# Nanobody changes against an organic solvent tolerance-like N-terminal domain-containing protein

Target sequence: MDRLYIHSDNLVIDQTKNQACFTGEVILWFDDMMVKTTNLEIFYKTVDNKKTIDYISIPSRLIAKRSNGQELLTATSAKYFVERKELVLLGDVIVQNKDGIIKTDKLVYYTELNNIDYSKSKN

Starting nanobody (both chains are numbered sequentially, with no antibody scheme): QVQLVESGGGLVQAGGSLRLSCAASGFKPYSGVMAWYRQAPGKEREWVAAIQLIFGSTKYADSVKGRFTISRDNAKNTVYLQMNSLKPEDTAVYYCYVRGGGEYWGQGTQVTVSA

Predicted starting complex, target first:
């Protein structure tokens, strides 16, 4: 189950753009991760007359920690694509755990390891 | 361009062991997920095991827990599946799978477990 919790100083909802903008001391919890940043945008889509989250954009520097370990990630921006459980970290990505430090320009992280829709992969 | 090279399949007696390898190129060694899937004749492809490359987190199908171990060698961009205590029910074509912005499949390697 994909649970999403957000804390921030401000929230602005723009129904014409189908988005919610969170600013100021933003803390996001989802799956096994806690994310801290200053700006976060949720983009919605409408399916069967019901709004659901399409993706989350973090256009500012972020720090992420995994709740089940001592892993730390930082990047200049990120996007989380909800349906495919895909977190994309961009810009000066630094990942640190007890075994070392990894630096890269882009990192793709999946929050579920077996999430494949076989019905769409059929010929 | 992502390329996957699988090896290690073969014929083995029940109770035996095999080690599969999947070497990836064109894919960043710490980004994304590598996994194994299998397909027995007349059955749908099923997930077996997966590893998140950045932190080494793993997950296993219930049918293989305690018998199979997925691991990685980041320097070689290679993932392994150690299969112990093999059963005839494990007979299948085993496919390497990678995702990290796209999805990529290997050609498969046959594992046959005789009674």
């Amino acid at each position: 189950m994909d649970r999403l919790y957000i804390h921030s100083d401000n929230l602005v909802i723009d129904q014409t753009k189908n988005q919610a903008c969170f600013t100021g001391e933003v803390i996001l919890w989802f799956d096994d991760m806690m994310v801290k940043t200053t700006n976060l945008e949720i983009f919605y889509k409408t399916v069967d007359n019901k709004k659901t989250i399409d993706y989350i954009s973090i256009p500012s520097r972020l720090i992420a920690k995994r709740s089940n370990g001592q892993e730390l990630l930082t990047a200049t921006s990120a996007k989380y694509f909800v349906e495919r459980k895909e977190l994309v970290l961009l810009g000066d990505v630094i990942v640190q755990n007890k075994d070392g430090i990894i630096k890269t320009d882009k990192l793709v992280y999946y929050t579920e390891l077996n999430n494949i829709d076989y019905s769409k992969s059929k010929n | 361009q992502v390329q996957l090279v699988e090896s290690g399949g073969g014929l083995v007696q029940a109770g035996g062991s095999l080690r599969l390898s999947c070497a990836a190129s064109g894919f960043k060694p710490y980004s994304g997920v590598m996994a194994w899937y299998r397909q027995a004749p007349g059955k749908e492809r099923e997930w077996v095991a997966a590893i998140q490359l950045i932190f080494g987190s793993t997950k296993y199908a219930d049918s293989v827990k305690g018998r199979f171990t997925i691991s990685r060698d980041n320097a070689k961009n290679t993932v392994y599946l150690q299969m112990n205590s093999l059963k005839p029910e494990d007979t299948a074509v085993y496919y390497c799978y990678v995702r990290g912005g796209g999805e990529y499949w290997g050609q498969g390697t046959q594992v046959t477990v005789s009674a």

Every structure and binding effect described here is computed rather than measured.

## Y30F and F55L

Binding under Y to F at position 30 and F to L at position 55 is predicted to be severely impaired. Originally, binder Y30 (CDR1) rests on target I102, and F55 (CDR2) lies against target R66, E71, L73, V95 and Y109. The mutant has no reliable pose, though leucine may be too small for that broad patch. The starting sequence remains the best design so far, the parent and comparison for each mutant until replaced.

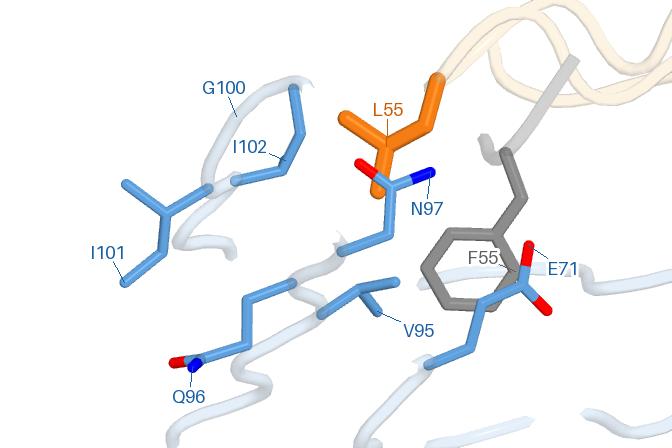
F55L near target E71, V95 and N97, with the old side chain gray, the new one orange and target residues blue. In every panel, a dashed line is a polar contact in that particular model; some don't hold up in repeat predictions, and the text doesn't count them.

## Y30F and S31G

Here Y to F at position 30 and S to G at position 31 are examined. Predicted binding is diminished. Binder F30 trades target I102 for T104 and a backbone hydrogen bond with V108. Glycine gives up serine's packing on target L107 and its bond to the V108 backbone, and binder K28 loses its salt bridge with target D105. These losses probably outweigh the gains.

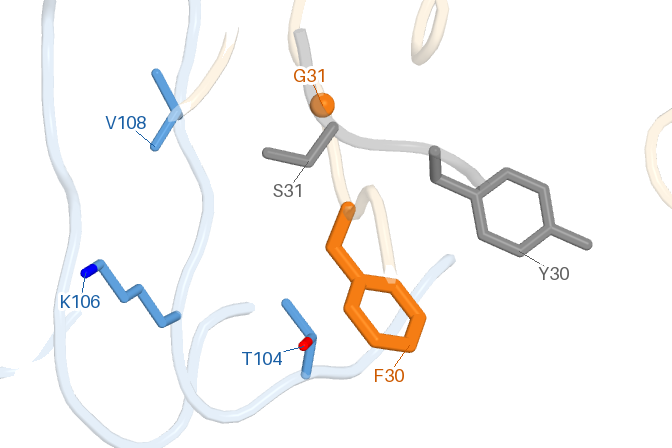
Y30F and S31G near target T104, K106 and V108, with the old binder overlaid on the new pose.

## G32W and I54M

With G to W at position 32 and I to M at position 54 applied, binding is presumably much reduced. In the parent, binder G32 (CDR1) pairs backbone to backbone with target V108, while I54 (CDR2) sits on target V95, L107 and Y109. No dependable pose emerges. Tryptophan may crowd the backbone pairing, but methionine could also contribute.

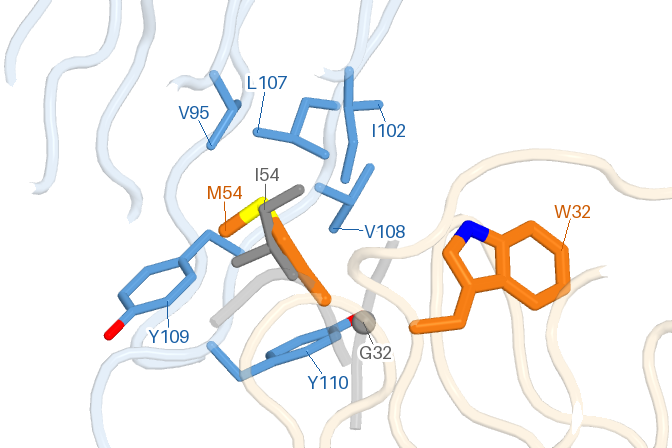
G32W and I54M near target V95, L107, V108 and Y109.

## S57F and R99T

As far as predicted binding goes, S to F at position 57 with R to T at position 99 is highly detrimental. Binder S57 (CDR2) only grazes target R66 and L113, whereas R99 (CDR3) lies on target Y110 and hydrogen-bonds to the N115 backbone. The mutant cannot be placed confidently; threonine plausibly lacks arginine's reach.

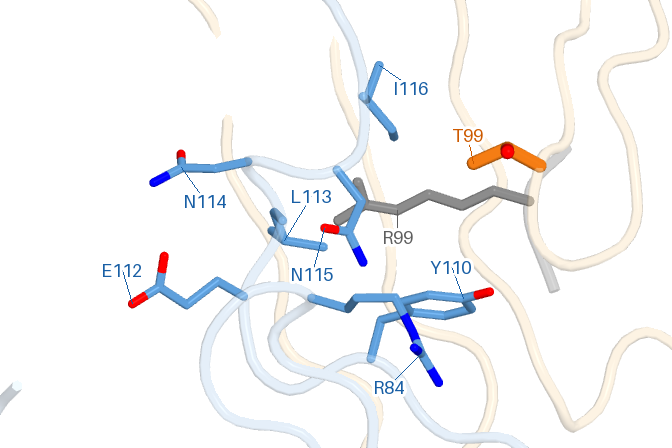
R99T near target R84, Y110 and N115.

## G32A and E103R

For the binder in complex with the target, G to A at position 32 with E to R at position 103 is predicted to be roughly affinity-neutral. Binder A32 loses the backbone bond with target V108, and position 103 (CDR3) stays peripheral despite its reversed charge. New contacts, including binder V33 on target L113, may offset the losses. Neither change is kept.

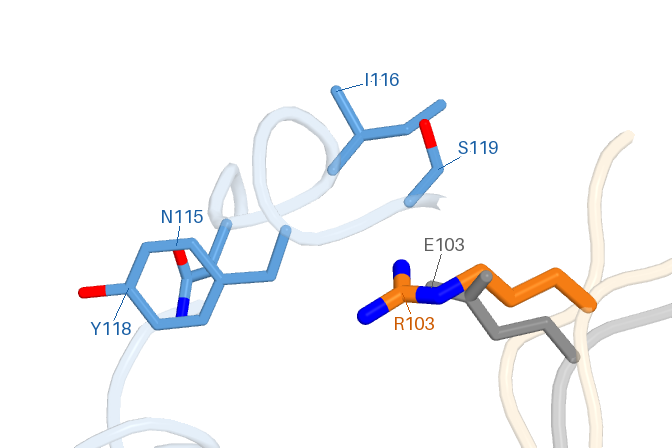
E103R near target I116 and Y118.

## I54V and G100D

Changing I to V at position 54 and G to D at position 100 makes the binder bind better in the prediction. The smaller V54 retains target V95, L107 and Y109 and adds a backbone hydrogen bond to N97, perhaps by letting CDR2 settle closer. Binder position 100 (CDR3) only brushes target V108 and Y110 before and after, while binder R99 gains a bond to the target R84 backbone. Credit cannot be divided, and both changes enter the best design so far.

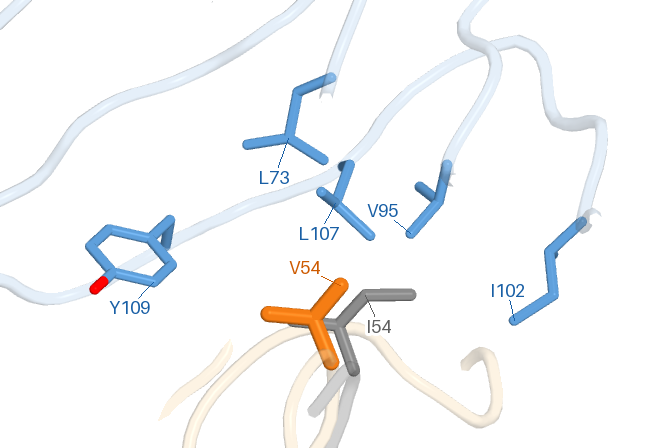
I54V near target V95, L107 and Y109.

## G32A and F55M

Modelled binding under G to A at position 32 and F to M at position 55 is greatly impaired. Binder A32 again loses the bond with target V108. M55 keeps target E71, L73 and Y109 but loses R66 and N97. Since A32 was tolerated in another combination, losing the aromatic ring is a plausible cause. Both changes are dropped.

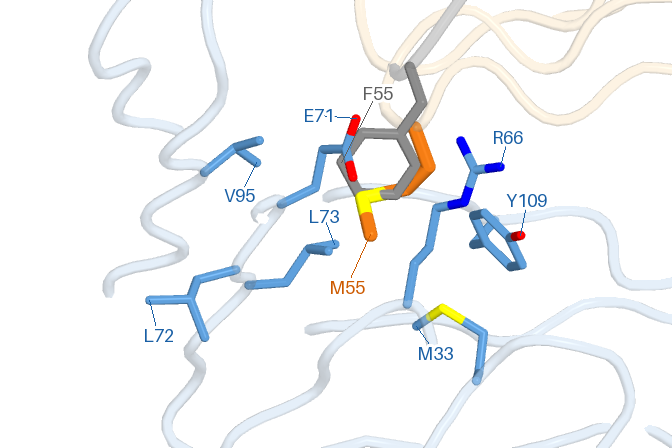
F55M near target R66, E71, L73 and Y109.

## S57D and Y97F

Here S to D at position 57 and Y to F at position 97 are examined. Predicted binding is enhanced. Binder S57, by now hydrogen-bonded to target R66, becomes an aspartate that forms a salt bridge with it. In CDR3, Y97 scarcely meets target N115, whereas F97 packs against hydrophobic I116. Binder Y30 also gains a hydrogen bond to target D99. Either change could explain the gain, and both join the best design so far.

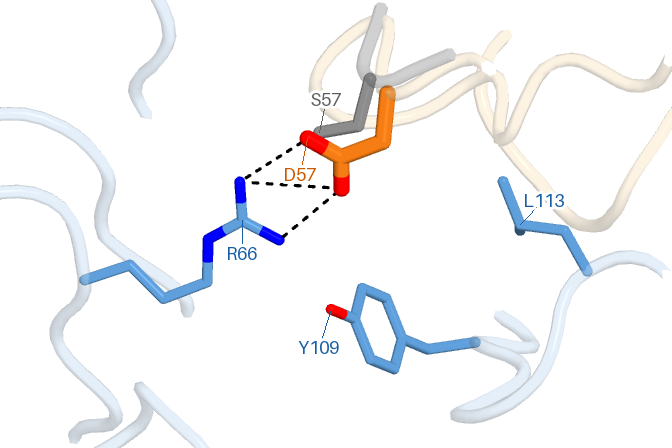
S57D near target R66, Y109 and L113.

## Y30H and R99G

With Y to H at position 30 and R to G at position 99 applied, binding is presumably reduced. Binder H30 keeps target I102 but misses the bond to D99. Glycine surrenders arginine's packing on target Y110 and I116 and its bond to the R84 backbone. Both replacements may be too short, and neither is kept.

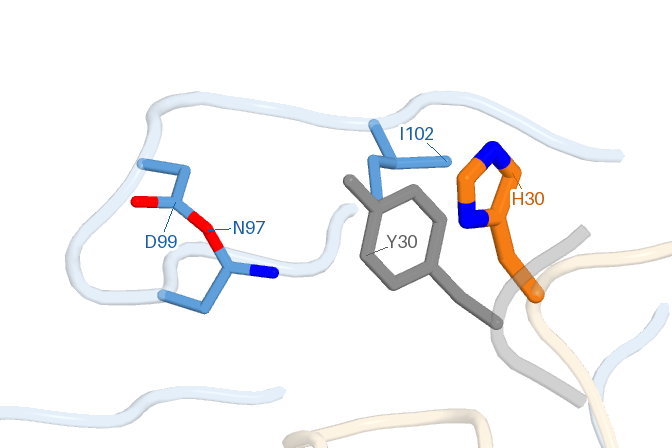
Y30H near target N97, D99 and I102.

## Y30F and G32E

For predicted binding, Y to F at position 30 with G to E at position 32 is strongly detrimental. Binder F30 has no hydroxyl for target D99. E32 presses on target L107 and V108 and still bonds to the V108 backbone, but the pose shifts. Binder S31 loses its contacts with both residues, and K28 its salt bridge, suggesting that glutamate displaces CDR1. The mutant is discarded.

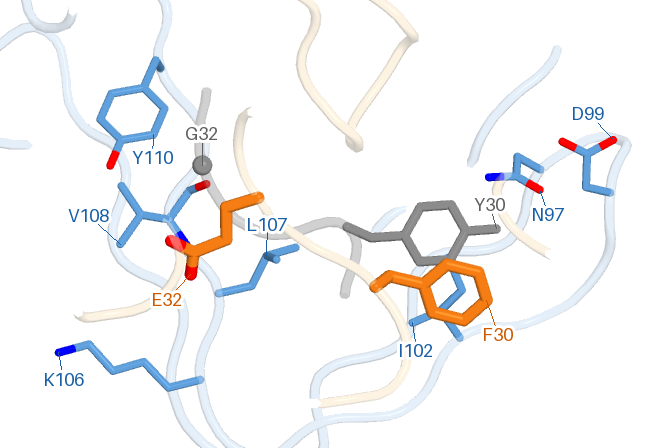
Y30F and G32E near target D99, I102, L107 and V108.

## Y30F and G32A

In the complex, the mutant with Y to F at position 30 and G to A at position 32 has sharply lower predicted affinity. Binder F30 keeps target I102 without bonding to D99, and both S31 and A32 lose their bonds to the target V108 backbone. Losing several CDR1 anchors together may explain the drop, and neither change is retained.

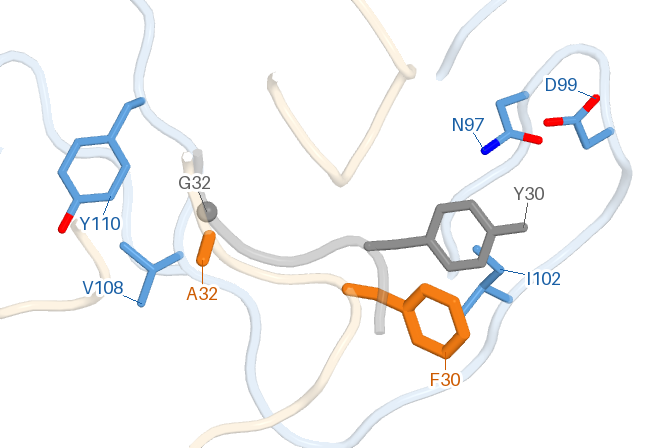
Y30F and G32A near target D99, I102 and V108.

## Q52L and D57E

Changing Q to L at position 52 and D to E at position 57 makes the binder bind worse in the model. Binder L52 (CDR2) still touches target Y109 and L113 but loses glutamine's packing on Y110 and its bond to that residue's backbone. E57 preserves the salt bridge with target R66, so the missing amide is the likelier cause. Both are set aside.

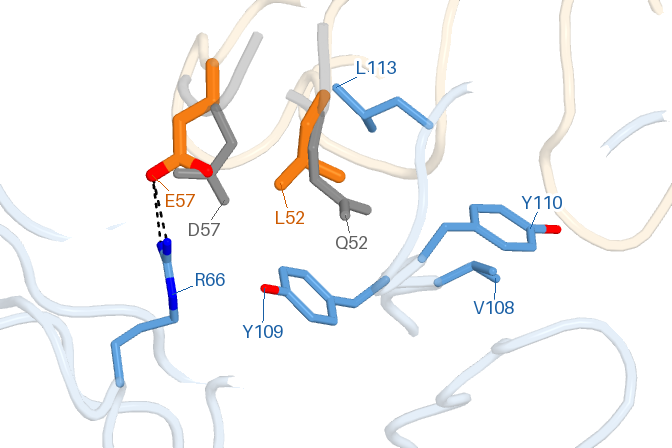
Q52L and D57E near target R66, Y109, Y110 and L113.

## F55M and D57Y

Binding under F to M at position 55 and D to Y at position 57 is expected to be heavily impaired. Binder M55 gains target V95 but again loses R66 and N97. Y57 replaces the salt bridge with packing on target R66 and hydrogen bonds to R66 and E71. These apparently cannot compensate for the lost ring and charge, and the mutant is not kept.

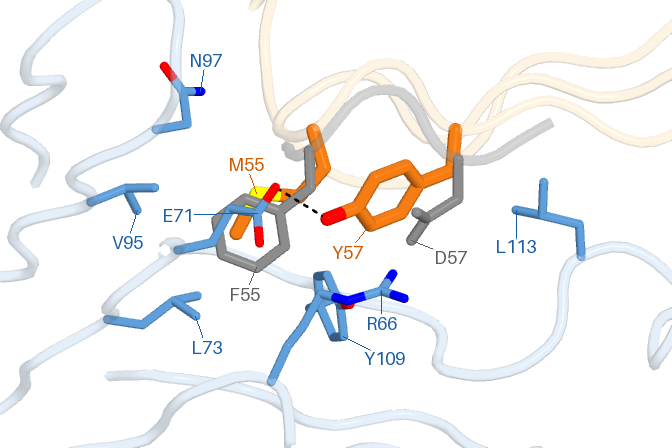
F55M and D57Y near target R66, E71, L73 and Y109.

## V54L and D100P

Here V to L at position 54 and D to P at position 100 are examined. Computed binding is greatly diminished. Binder L54 keeps target V95 and L107 but loses Y109 and the bond to N97. P100 gains packing on target V108, yet may constrain CDR3. The site at 54 may prefer the beta-branched shape of valine or isoleucine. Neither change carries forward.

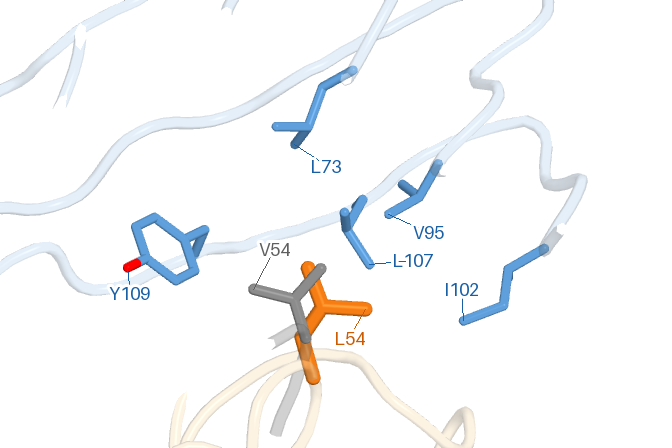
V54L near target V95, L107 and Y109.

## Y30V and F55Y

With Y to V at position 30 and F to Y at position 55 applied, binding is presumably far weaker. Binder V30 keeps target I102 but cannot bond to D99. Y55 retains all of phenylalanine's partners and adds target V95. Burying its hydroxyl might be costly, but the contacts do not explain so large a drop. Both changes are dropped.

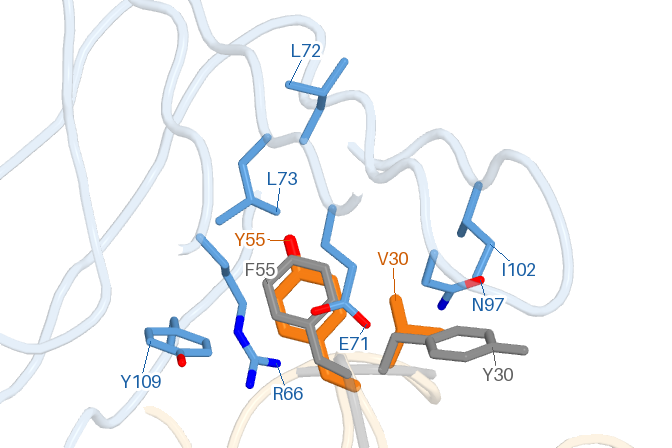
Y30V and F55Y near target R66, E71, L73 and I102.

## S31T and V33I

As far as predicted binding goes, S to T at position 31 with V to I at position 33 is detrimental. In CDR1, T31 keeps serine's contacts with target L107 and V108, and I33 stays on target Y110. However, binder Y30 and R99 lose their bonds to target D99 and R84, respectively, perhaps because the added bulk nudges the loops. Neither change is kept.

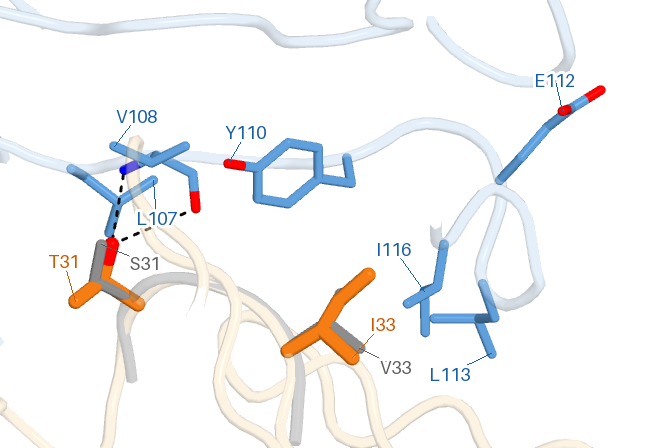
S31T and V33I near target L107, V108 and Y110.

## The final design and what the target wants

The best design overall has V at position 54, D at 57, F at 97 and D at 100. It is predicted to bind far better than the start, with a confidently modelled interface.

Final sequence: QVQLVESGGGLVQAGGSLRLSCAASGFKPYSGVMAWYRQAPGKEREWVAAIQLVFGDTKYADSVKGRFTISRDNAKNTVYLQMNSLKPEDTAVYYCFVRDGGEYWGQGTQVTVSA

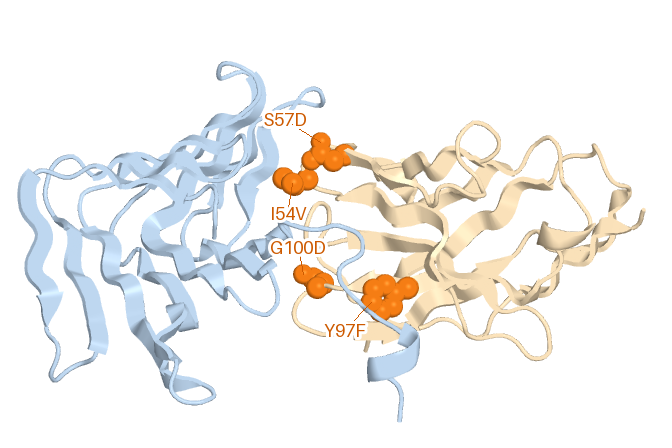
The whole final complex, with the target pale blue, the binder pale orange and side chains that differ from the start as orange spheres.

The predictions favor a binder that grips the target strand from L107 to Y110. Small binder S31 and G32 bond to the V108 backbone, V33 rests on Y110, and the Q52 amide bonds to the Y110 backbone. Alongside, binder Y30 offers a ring to target I102 and a hydroxyl to D99, while positive K28 pairs with target D105.

In CDR2, they favor compact V54 on target V95, L107 and Y109, an unsubstituted aromatic ring at 55 across target R66, E71, L73 and Y109, and aspartate at 57 facing target R66. Hydrophobic binder F97 and long R99 cover target I116, and framework W47, R45 and W105 extend the interface toward target N114 and Y118. Binder D100 makes little direct contact, so its role is uncertain.

The predictions argue against bulk at binder positions 31 to 33, leucine or methionine at 54, aromatics at 57, and replacing Y30, Q52, F55 or R99. Because all changes come in pairs, these single-position preferences remain inferences.